Q: The target is the carboxypeptidase-like regulatory domain-containing protein from Persicobacter, and the binder is a 91-residue minibinder.
Target sequence: MSQHLHLILFFSFLIFSSCKQPEQTTSGTVKGQITWASGNMMPSIGTAPQQPTGVERTIHFAVPVKDANIKRNAEGLIDKAGIEIVESAKSNADGQFEIALPAGKYSVLTEEDGGLFANSMNGQGELNPVTVTSGGVATMNIVVNYKAVY
Starting binder sequence: DEEERFEQFKDAFNHFIFKFKRFERELEEAKKEEGGKKKEEIIKEKREELLKKMKEFVKNFKEFLKKYKNINYEELKDIKFLLKEFRKILR

Predicted structure:
């Protein structure tokens, strides 16, 4: 008797759970290419370095990260401590990725063997910054160059 | 493509800045260690070698910028920030 009553209550709870989800009008898209650079990448006036090639990577979209607040190891890779990852994507063999994210600001970091990586920062010291607007599309390209020579 | 060339110079510039910031942290850690003076000396020597290389790079970057037409506002902000970081490194 009581087991049938518990089953009915669970069934009713599941029916309530099938109500409409709130609309996702506050998200946008980030897309781009992850490339790998090695060897001599020093630019000069008359000579461009070798073009980097597309690469598969896991890509983390984190709450904005200031360069002043992180530690790098001997290879220049970022310690994960204190970094809040919101979402992740994977690039394909050509390095291309696309992901939907809540509107907001992010730091875009690749997963490497031994830590995370960012190749650039903005004027506020935020690593690989991207701003996602509702219904918008943002581009973020990352050159993974911690093994390149400059 | 000038925009691609600008991004290449910016990647190099950030690489130098990240290396100098790491040297600063290593130096501070060595100062706290007993017997860390030899470590400090090695770090300072490596820093001076890198600084010579960075100075030549920055000179070339500035020559590129003289030829770079159509610098946009975001790129200008990036240039100002990077040169400010370079001035801190020189001190």
């Amino acid at each position: 008797m009581s087991q049938h009553l518990h089953l009915i209550l669970f069934f009713s709870f599941l029916i309530f759970s099938s109500c409409k989800q709130p609309e996702q009008t506050t998200s946008g898209t980030v897309k781009g290419q992850i490339t790998w650079a090695s060897g001599n990448m020093m630019p000069s006036i008359g000579t461009a370095p070798q073009q980097p090639t597309g690469v598969e990577r896991t890509i983390h979209f984190a709450v904005p990260v200031k360069d002043a607040n992180i530690k790098r190891n001997a290879e220049g890779l970022i310690d994960k401590a204190g970094i809040e990852i919101v979402e992740s994507a994977k690039s394909n063999a050509d390095g291309q990725f696309e992901i939907a994210l809540p509107a907001g600001k992010y730091s875009v970091l690749t997963e490497e063997d031994g830590g995370l990586f960012a190749n650039s920062m903005n004027g506020q010291g935020e690593l690989n910054p991207v701003t996602v607007t509702s219904g918008g599309v943002a581009t973020m390209n990352i050159v993974v160059n911690y093994k390149a020579v400059y | 493509d000038e925009e691609e060339r600008f991004e290449q110079f910016k990647d190099a510039f950030n690489h130098f800045i990240f290396k100098f910031k790491r040297f600063e942290r290593e130096l501070e850690e060595a100062k706290k260690e007993e017997g860390g003076k030899k470590k400090e000396e090695i770090i300072k020597e490596k820093r001076e070698e890198l600084l010579k290389k960075m100075k030549e790079f920055v000179k070339n970057f500035k020559e590129f910028l003289k030829k770079y037409k159509n610098i946009n506002y975001e790129e200008l902000k990036d240039i100002k920030f990077l040169l400010k970081e370079f001035r801190k490194i020189l001190r």
Every structure and every effect on binding discussed here is computed from models, not measured. The first variant makes one replacement in the binder's helix 1, Lys21Leu. What does it do?

A: It is predicted to stabilize the complex, so Lys21Leu is carried forward into the parent sequence. Lys21 forms a salt bridge with the target's Asp67. Leu21 cannot, and only lightly contacts Asp67 and Met121. The charge pairing is not lost, though: the binder's Arg25 now forms a salt bridge with Asp67. A plausible reading is that one basic partner is enough for Asp67, leaving position 21 free to be nonpolar beside Met121.

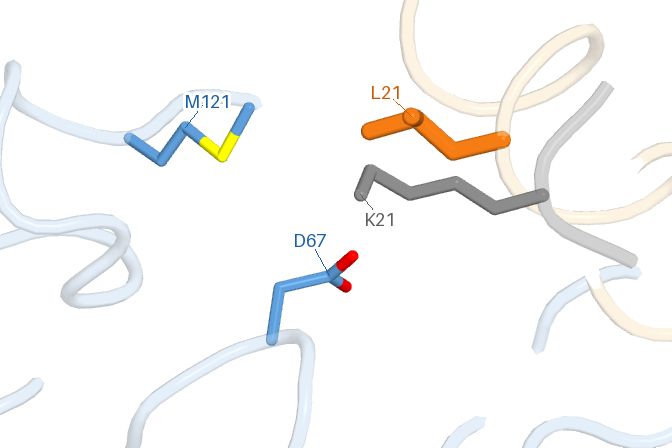
Close-up of Lys21Leu, with the old side chain in gray, the new one in orange and the target's Asp67 and Met121 in blue. Only one of the repeated predictions is pictured each time, with dashes for its possible hydrogen bonds; the discussion ignores those that don't recur across predictions.

Q: The next variant pairs Glu4Tyr, near the start of helix 1, with Phe81His in helix 3. How does it fare?

A: This pair is predicted to destabilize the complex by a large margin, and the parent sequence stays as it was. Glu4 has only slight contact with the target's Gln51. Tyr4 does much more, lying against Pro49, Gln50, Gln51 and Pro52 and hydrogen-bonding to the backbone of Gln50 and Gln51. At the other site, Phe81 sits against the target's Met121, Asn122 and Gly123, while His81 keeps no steady contact. Losing that aromatic contact may outweigh the gains at position 4, but the pair does not separate the two effects.

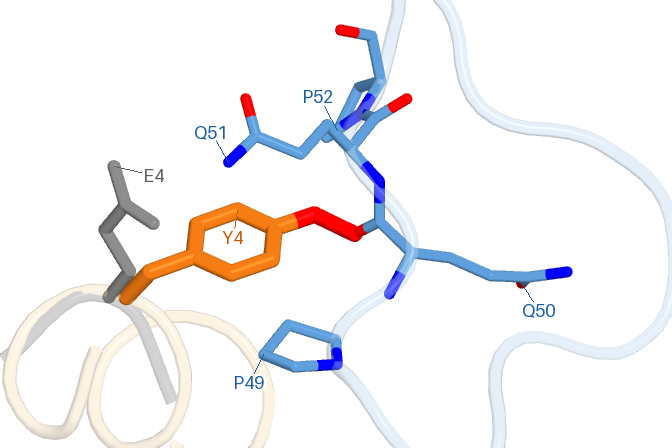
Close-up of Glu4Tyr, with the old binder laid onto the new pose and the target's Pro49, Gln50, Gln51 and Pro52 shown.

Q: What about Gln8Ala together with Arg25Asn, both in helix 1?

A: The predicted stability is essentially unchanged, so neither replacement is adopted. Gln8 rests on the target's Pro49; the smaller Ala8 touches Pro43 and Pro49. Arg25 has more to lose: a salt bridge with Asp67 and a hydrogen bond to that residue's backbone, though it also sits near the like-charged Arg72 of the target. Asn25 makes no steady contact. Relief from that repulsion may offset the lost salt bridge, but a small benefit from Ala8 could also be hiding a cost.

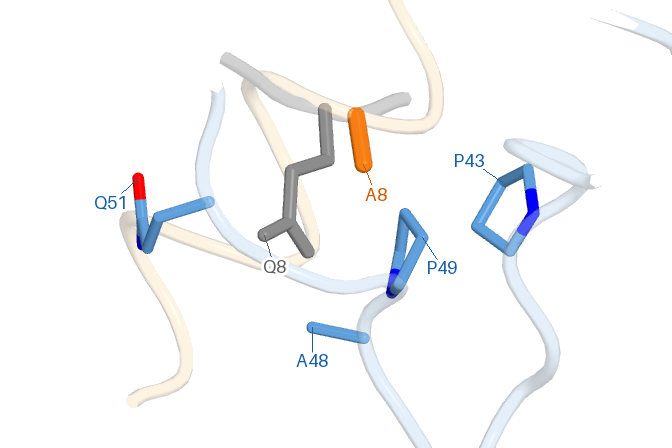
Close-up of Gln8Ala beside the target's Pro43, Ala48, Pro49 and Gln51.

Q: Now position 25 changes alone, in Arg25Trp. What follows?

A: The variant is predicted to destabilize the complex, and arginine stays. Trp25 gives up the salt bridge and the backbone hydrogen bond to the target's Asp67, keeping only faint contact with Arg72. Nearby, the binder's Arg22 gains a hydrogen bond to the backbone of Ala74, but Phe18 loses its contact with Asp67. Since the asparagine variant also lacks the salt bridge without a predicted penalty, the bulk of tryptophan may be part of the problem.

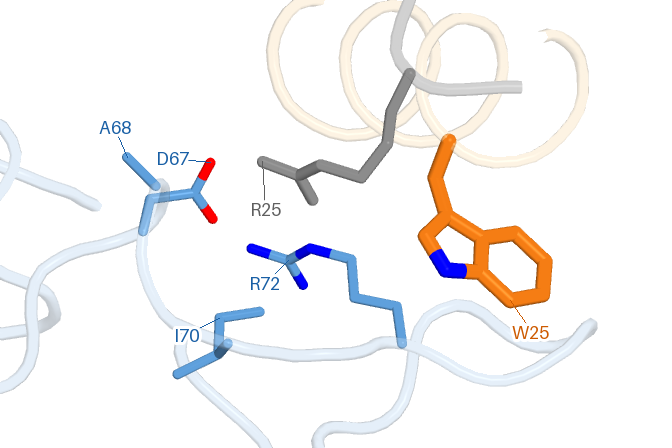
Close-up of Arg25Trp near the target's Asp67, Ala68, Ile70 and Arg72.

Q: Arg5Ala trims a long side chain early in helix 1. What is the effect?

A: Here too the replacement is predicted to destabilize the complex, and the parent sequence keeps Arg5. That arginine hydrogen-bonds to the backbone of the target's Ser44 and lies against Ala48. Ala5 has no steady contact with the target. Gains elsewhere, from the binder's Arg22 to the backbone of Ala74 and from Phe57 to Met42, do not make up the difference. Alanine is probably just too short and nonpolar to do arginine's job.

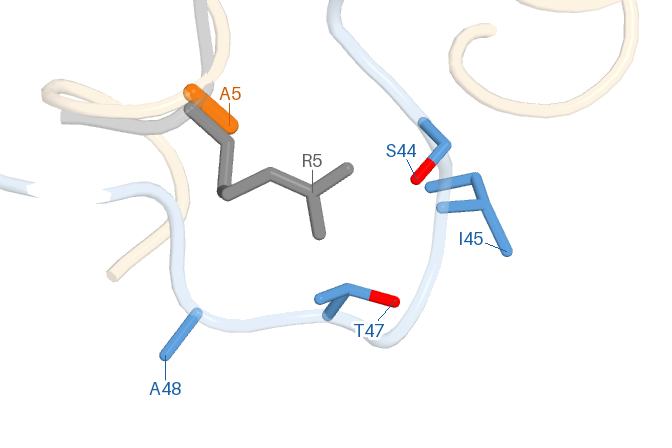
Close-up of Arg5Ala facing the target's Ser44, Ile45, Thr47 and Ala48.

Q: Two neighboring arginines change next, as Arg22Glu and Arg25Phe. Where does that lead?

A: The complex is predicted to be strongly destabilized, and both arginines remain. Arg22 lies against the target's Arg72 and Gly76; Glu22 instead forms a salt bridge with Arg72, which looks favorable on paper. Phe25, however, has no steady contact, and the salt bridge from Arg25 to Asp67 is gone. Phenylalanine, like tryptophan, is a large aromatic that finds no good place here, which may explain part of the loss. How much belongs to Glu22 is unresolved.

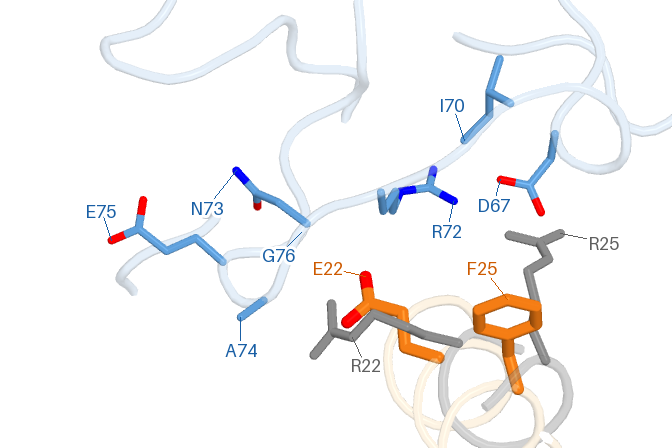
Close-up of Arg22Glu and Arg25Phe near the target's Asp67, Ile70, Arg72, Asn73, Ala74, Glu75 and Gly76.

Q: Moving to helix 2, what does Glu63Leu do?

A: It is predicted to leave the stability of the complex about where it was, so Glu63 is retained. Glu63 touches a single target residue, Ile45, and Leu63 makes only a weaker contact with it. A nonpolar side chain might seem the better match for isoleucine, but with so little contact either way, the position probably has little influence.

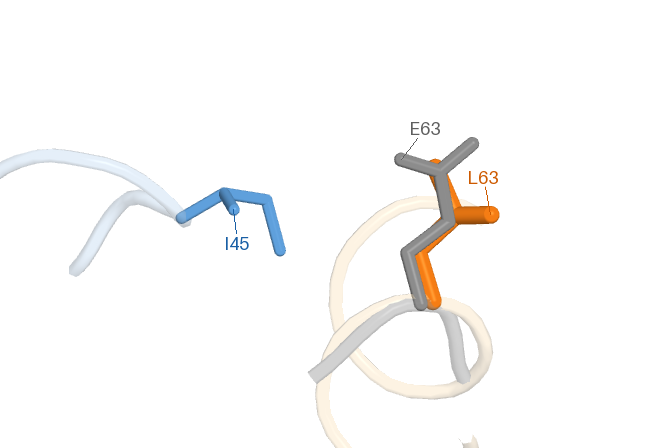
Close-up of Glu63Leu beside the target's Ile45.

Q: Phe9Tyr in helix 1 and Lys67Trp in helix 2 come as a pair. What is the result?

A: Together they are predicted to destabilize the complex, and neither is kept. Phe9 sits against the target's Pro43 and Ser44, whereas Tyr9 holds on to Pro43 only. Trp67 gains firm contact with Ile45, which Lys67 only grazes. Around them, the binder's Ala12 and Phe57 both lose contact with Pro43. The added tryptophan contact may come at the expense of the fit around Pro43, though the pair cannot say which replacement is responsible.

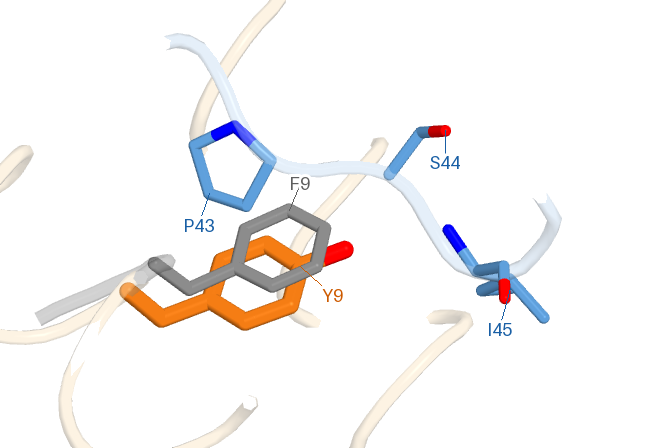
Close-up of Phe9Tyr near the target's Pro43, Ser44 and Ile45.

Q: Position 67 then changes alone, in Lys67Glu. Does reversing the charge matter?

A: Apparently not: the complex is predicted to be neither stabilized nor destabilized, and lysine stays. The slight contact between Lys67 and the target's Ile45 disappears with Glu67. Elsewhere, the binder's Phe57 gains contact with Met42 while Phe16 loses contact with Tyr150. Ile45 has no charge to pair with, so the sign at position 67 plausibly counts for little.

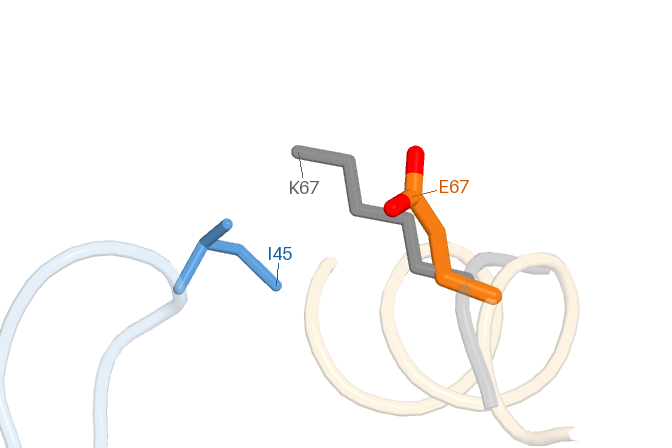
Close-up of Lys67Glu beside the target's Ile45.

Q: Two leucines enter helix 1 together, through Asp11Leu and Phe18Leu. How does this variant do?

A: It is predicted to stabilize the complex, and both replacements join Lys21Leu in the parent sequence. Asp11 lies against the target's Val143; Leu11 keeps that contact and adds Asn145. Phe18 spans Asp67, Arg72, Asn119, Ser120, Met121 and Leu127, and the smaller Leu18 retains all but Arg72 and Leu127. The binder's Leu21 now also rests against Met121. A nonpolar side chain should suit Val143 better than a charged one, but the gain cannot be divided between the two leucines.

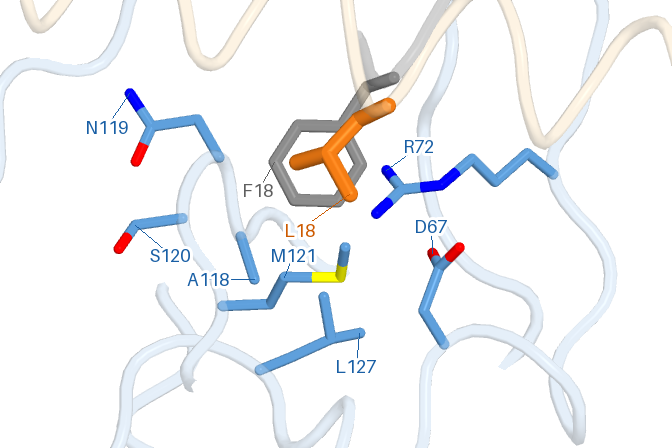
Close-up of Phe18Leu among the target's Asp67, Arg72, Ala118, Asn119, Ser120, Met121 and Leu127.

Q: On this new parent sequence, Ala12Gly removes a methyl group from helix 1. What happens?

A: Almost nothing, by prediction: stability is about the same, and Ala12 is kept. Ala12 touches the target's Pro43 and Tyr150, while Gly12 has only a trace of contact with Tyr150. Meanwhile the binder's Lys53 gains contact with Met42 and Tyr150, which may compensate for the small loss.

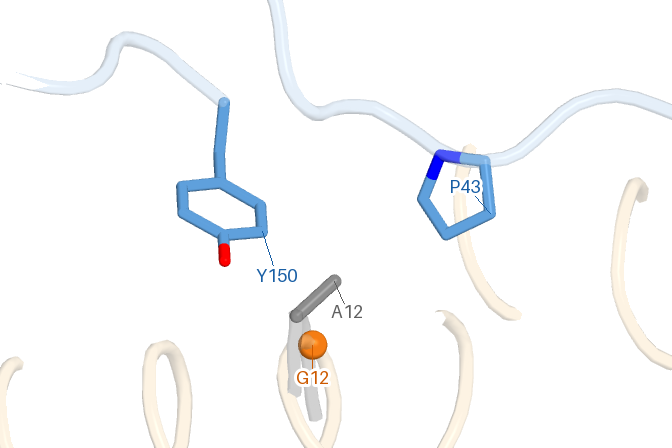
Close-up of Ala12Gly near the target's Pro43 and Tyr150.

Q: Next come Phe16Asn in helix 1 and Lys53Arg in helix 2. What does the pair do?

A: It is predicted to destabilize the complex, leaving the parent sequence unchanged. Phe16 sits against the target's Met42. Asn16 gives that up for a hydrogen bond to the backbone of Tyr150, the same backbone that both Lys53 and Arg53 hydrogen-bond to. Polar asparagine is a poor substitute for phenylalanine beside methionine, a likely reason for the loss, but this variant alone does not clear Arg53.

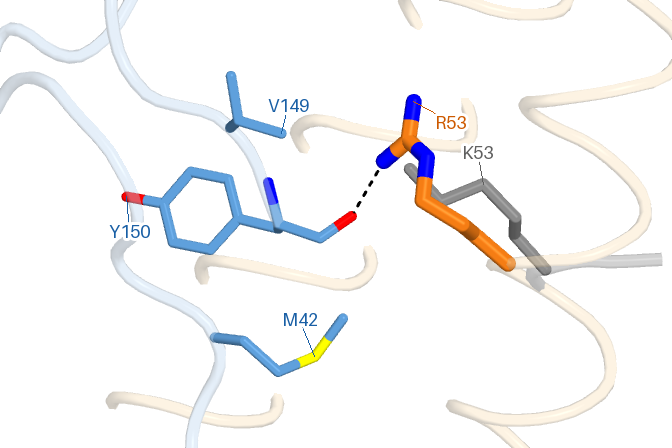
Close-up of Lys53Arg from the paired variant, near the target's Met42, Val149 and Tyr150.

Q: What does Lys53Arg do by itself?

A: On its own it is predicted to have no clear effect, and Lys53 stays. Arg53 keeps the hydrogen bond to the backbone of the target's Tyr150 and adds contact with Met42 and Tyr150, while the binder's Gln8 loses Pro49 and Leu11 loses Asn145. Both side chains are long and positively charged, so the similar outcome is reasonable. It also shifts suspicion in the previous pair toward Phe16Asn.

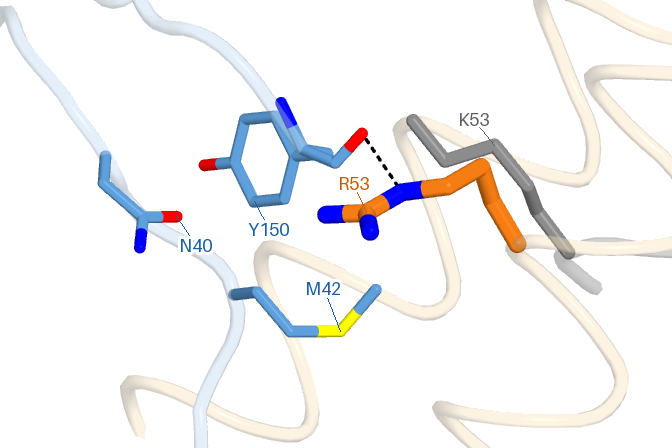
Close-up of Lys53Arg as a single replacement, near the target's Asn40, Met42 and Tyr150.

Q: Asp1Ser, in the loop at the start of the chain, is combined with Phe81Arg in helix 3. What is the outcome?

A: The pair is predicted to destabilize the complex, and neither is carried forward. Residue 1 has no steady contact with the target before or after, so Phe81Arg is the likelier cause. Phe81 lies against the target's Met121, Asn122 and Gly123; Arg81 reaches none of them steadily. A charged side chain is a weak replacement for an aromatic one beside methionine.

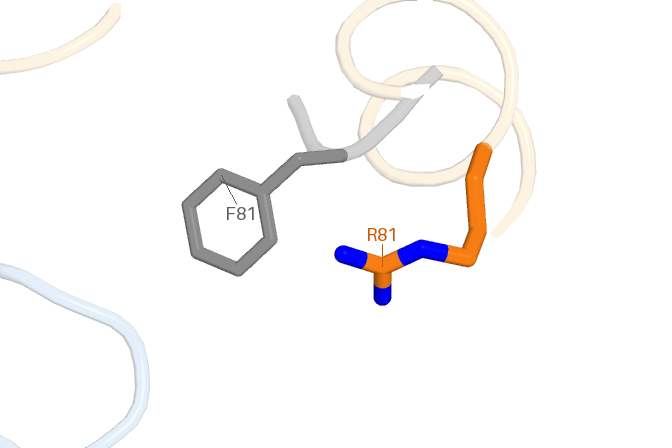
Close-up of Phe81Arg, with the old binder laid onto the new pose and no target residue close enough to be drawn.

Q: Ala12Gly returns, now joined by Phe16Asn. How does this variant compare?

A: It is predicted to destabilize the complex, so the parent sequence stands. Gly12 again has little contact with the target's Tyr150, and Asn16 again trades Met42 for a hydrogen bond to the backbone of Tyr150. The binder's His15 gains contacts with Asn145 and Ala148, but Lys53 loses its hydrogen bond to Tyr150. Since Ala12Gly alone is about neutral, Phe16Asn is the probable source of the loss.

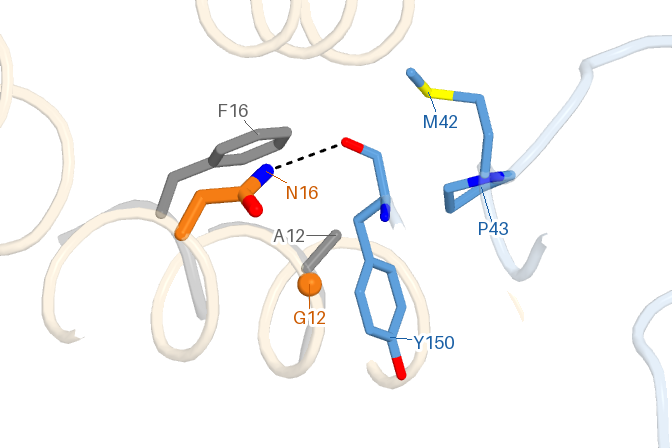
Close-up of Phe16Asn and Ala12Gly near the target's Met42, Pro43 and Tyr150.

Q: Which design ends up best?

A: The best is the starting binder with Lys21Leu, Asp11Leu and Phe18Leu, and it is predicted to form a more stable complex than the start.
Final binder sequence: DEEERFEQFKLAFNHFILKFLRFERELEEAKKEEGGKKKEEIIKEKREELLKKMKEFVKNFKEFLKKYKNINYEELKDIKFLLKEFRKILR

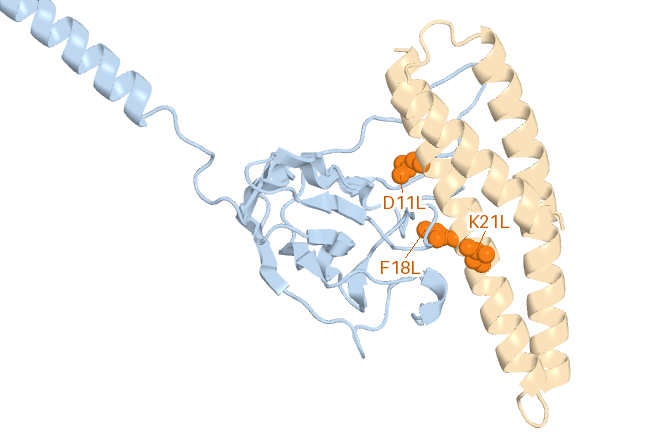
The whole final complex, with the target in pale blue, the binder in pale orange and the side chains that differ from the start as orange spheres.

Q: What, then, does this target want from a binder?

A: The predictions favor a helix 1 that carries most of the interface, with helices 2 and 3 in support. Leucine at 21 is favored beside the target's Met121, and leucines at 11 and 18 are favored as a pair, near Val143 and around Asp67 to Met121. Phenylalanine is preferred at 16, against Met42, and at 81, against Met121 to Gly123; the polar or charged replacements tried there all accompany predicted losses, though always alongside a second change. Arginine at 5 is favored for reaching the backbone of Ser44. At 25, arginine pairs with Asp67 and large aromatics are best avoided, while asparagine looks tolerable, at least alongside Ala8. Position 53 accepts lysine or arginine, position 12 accepts alanine or glycine, and positions 63 and 67 appear forgiving, with some doubt over tryptophan at 67. Extra contacts alone are a poor guide: Tyr4 and Trp67 both gain them in variants predicted to be less stable.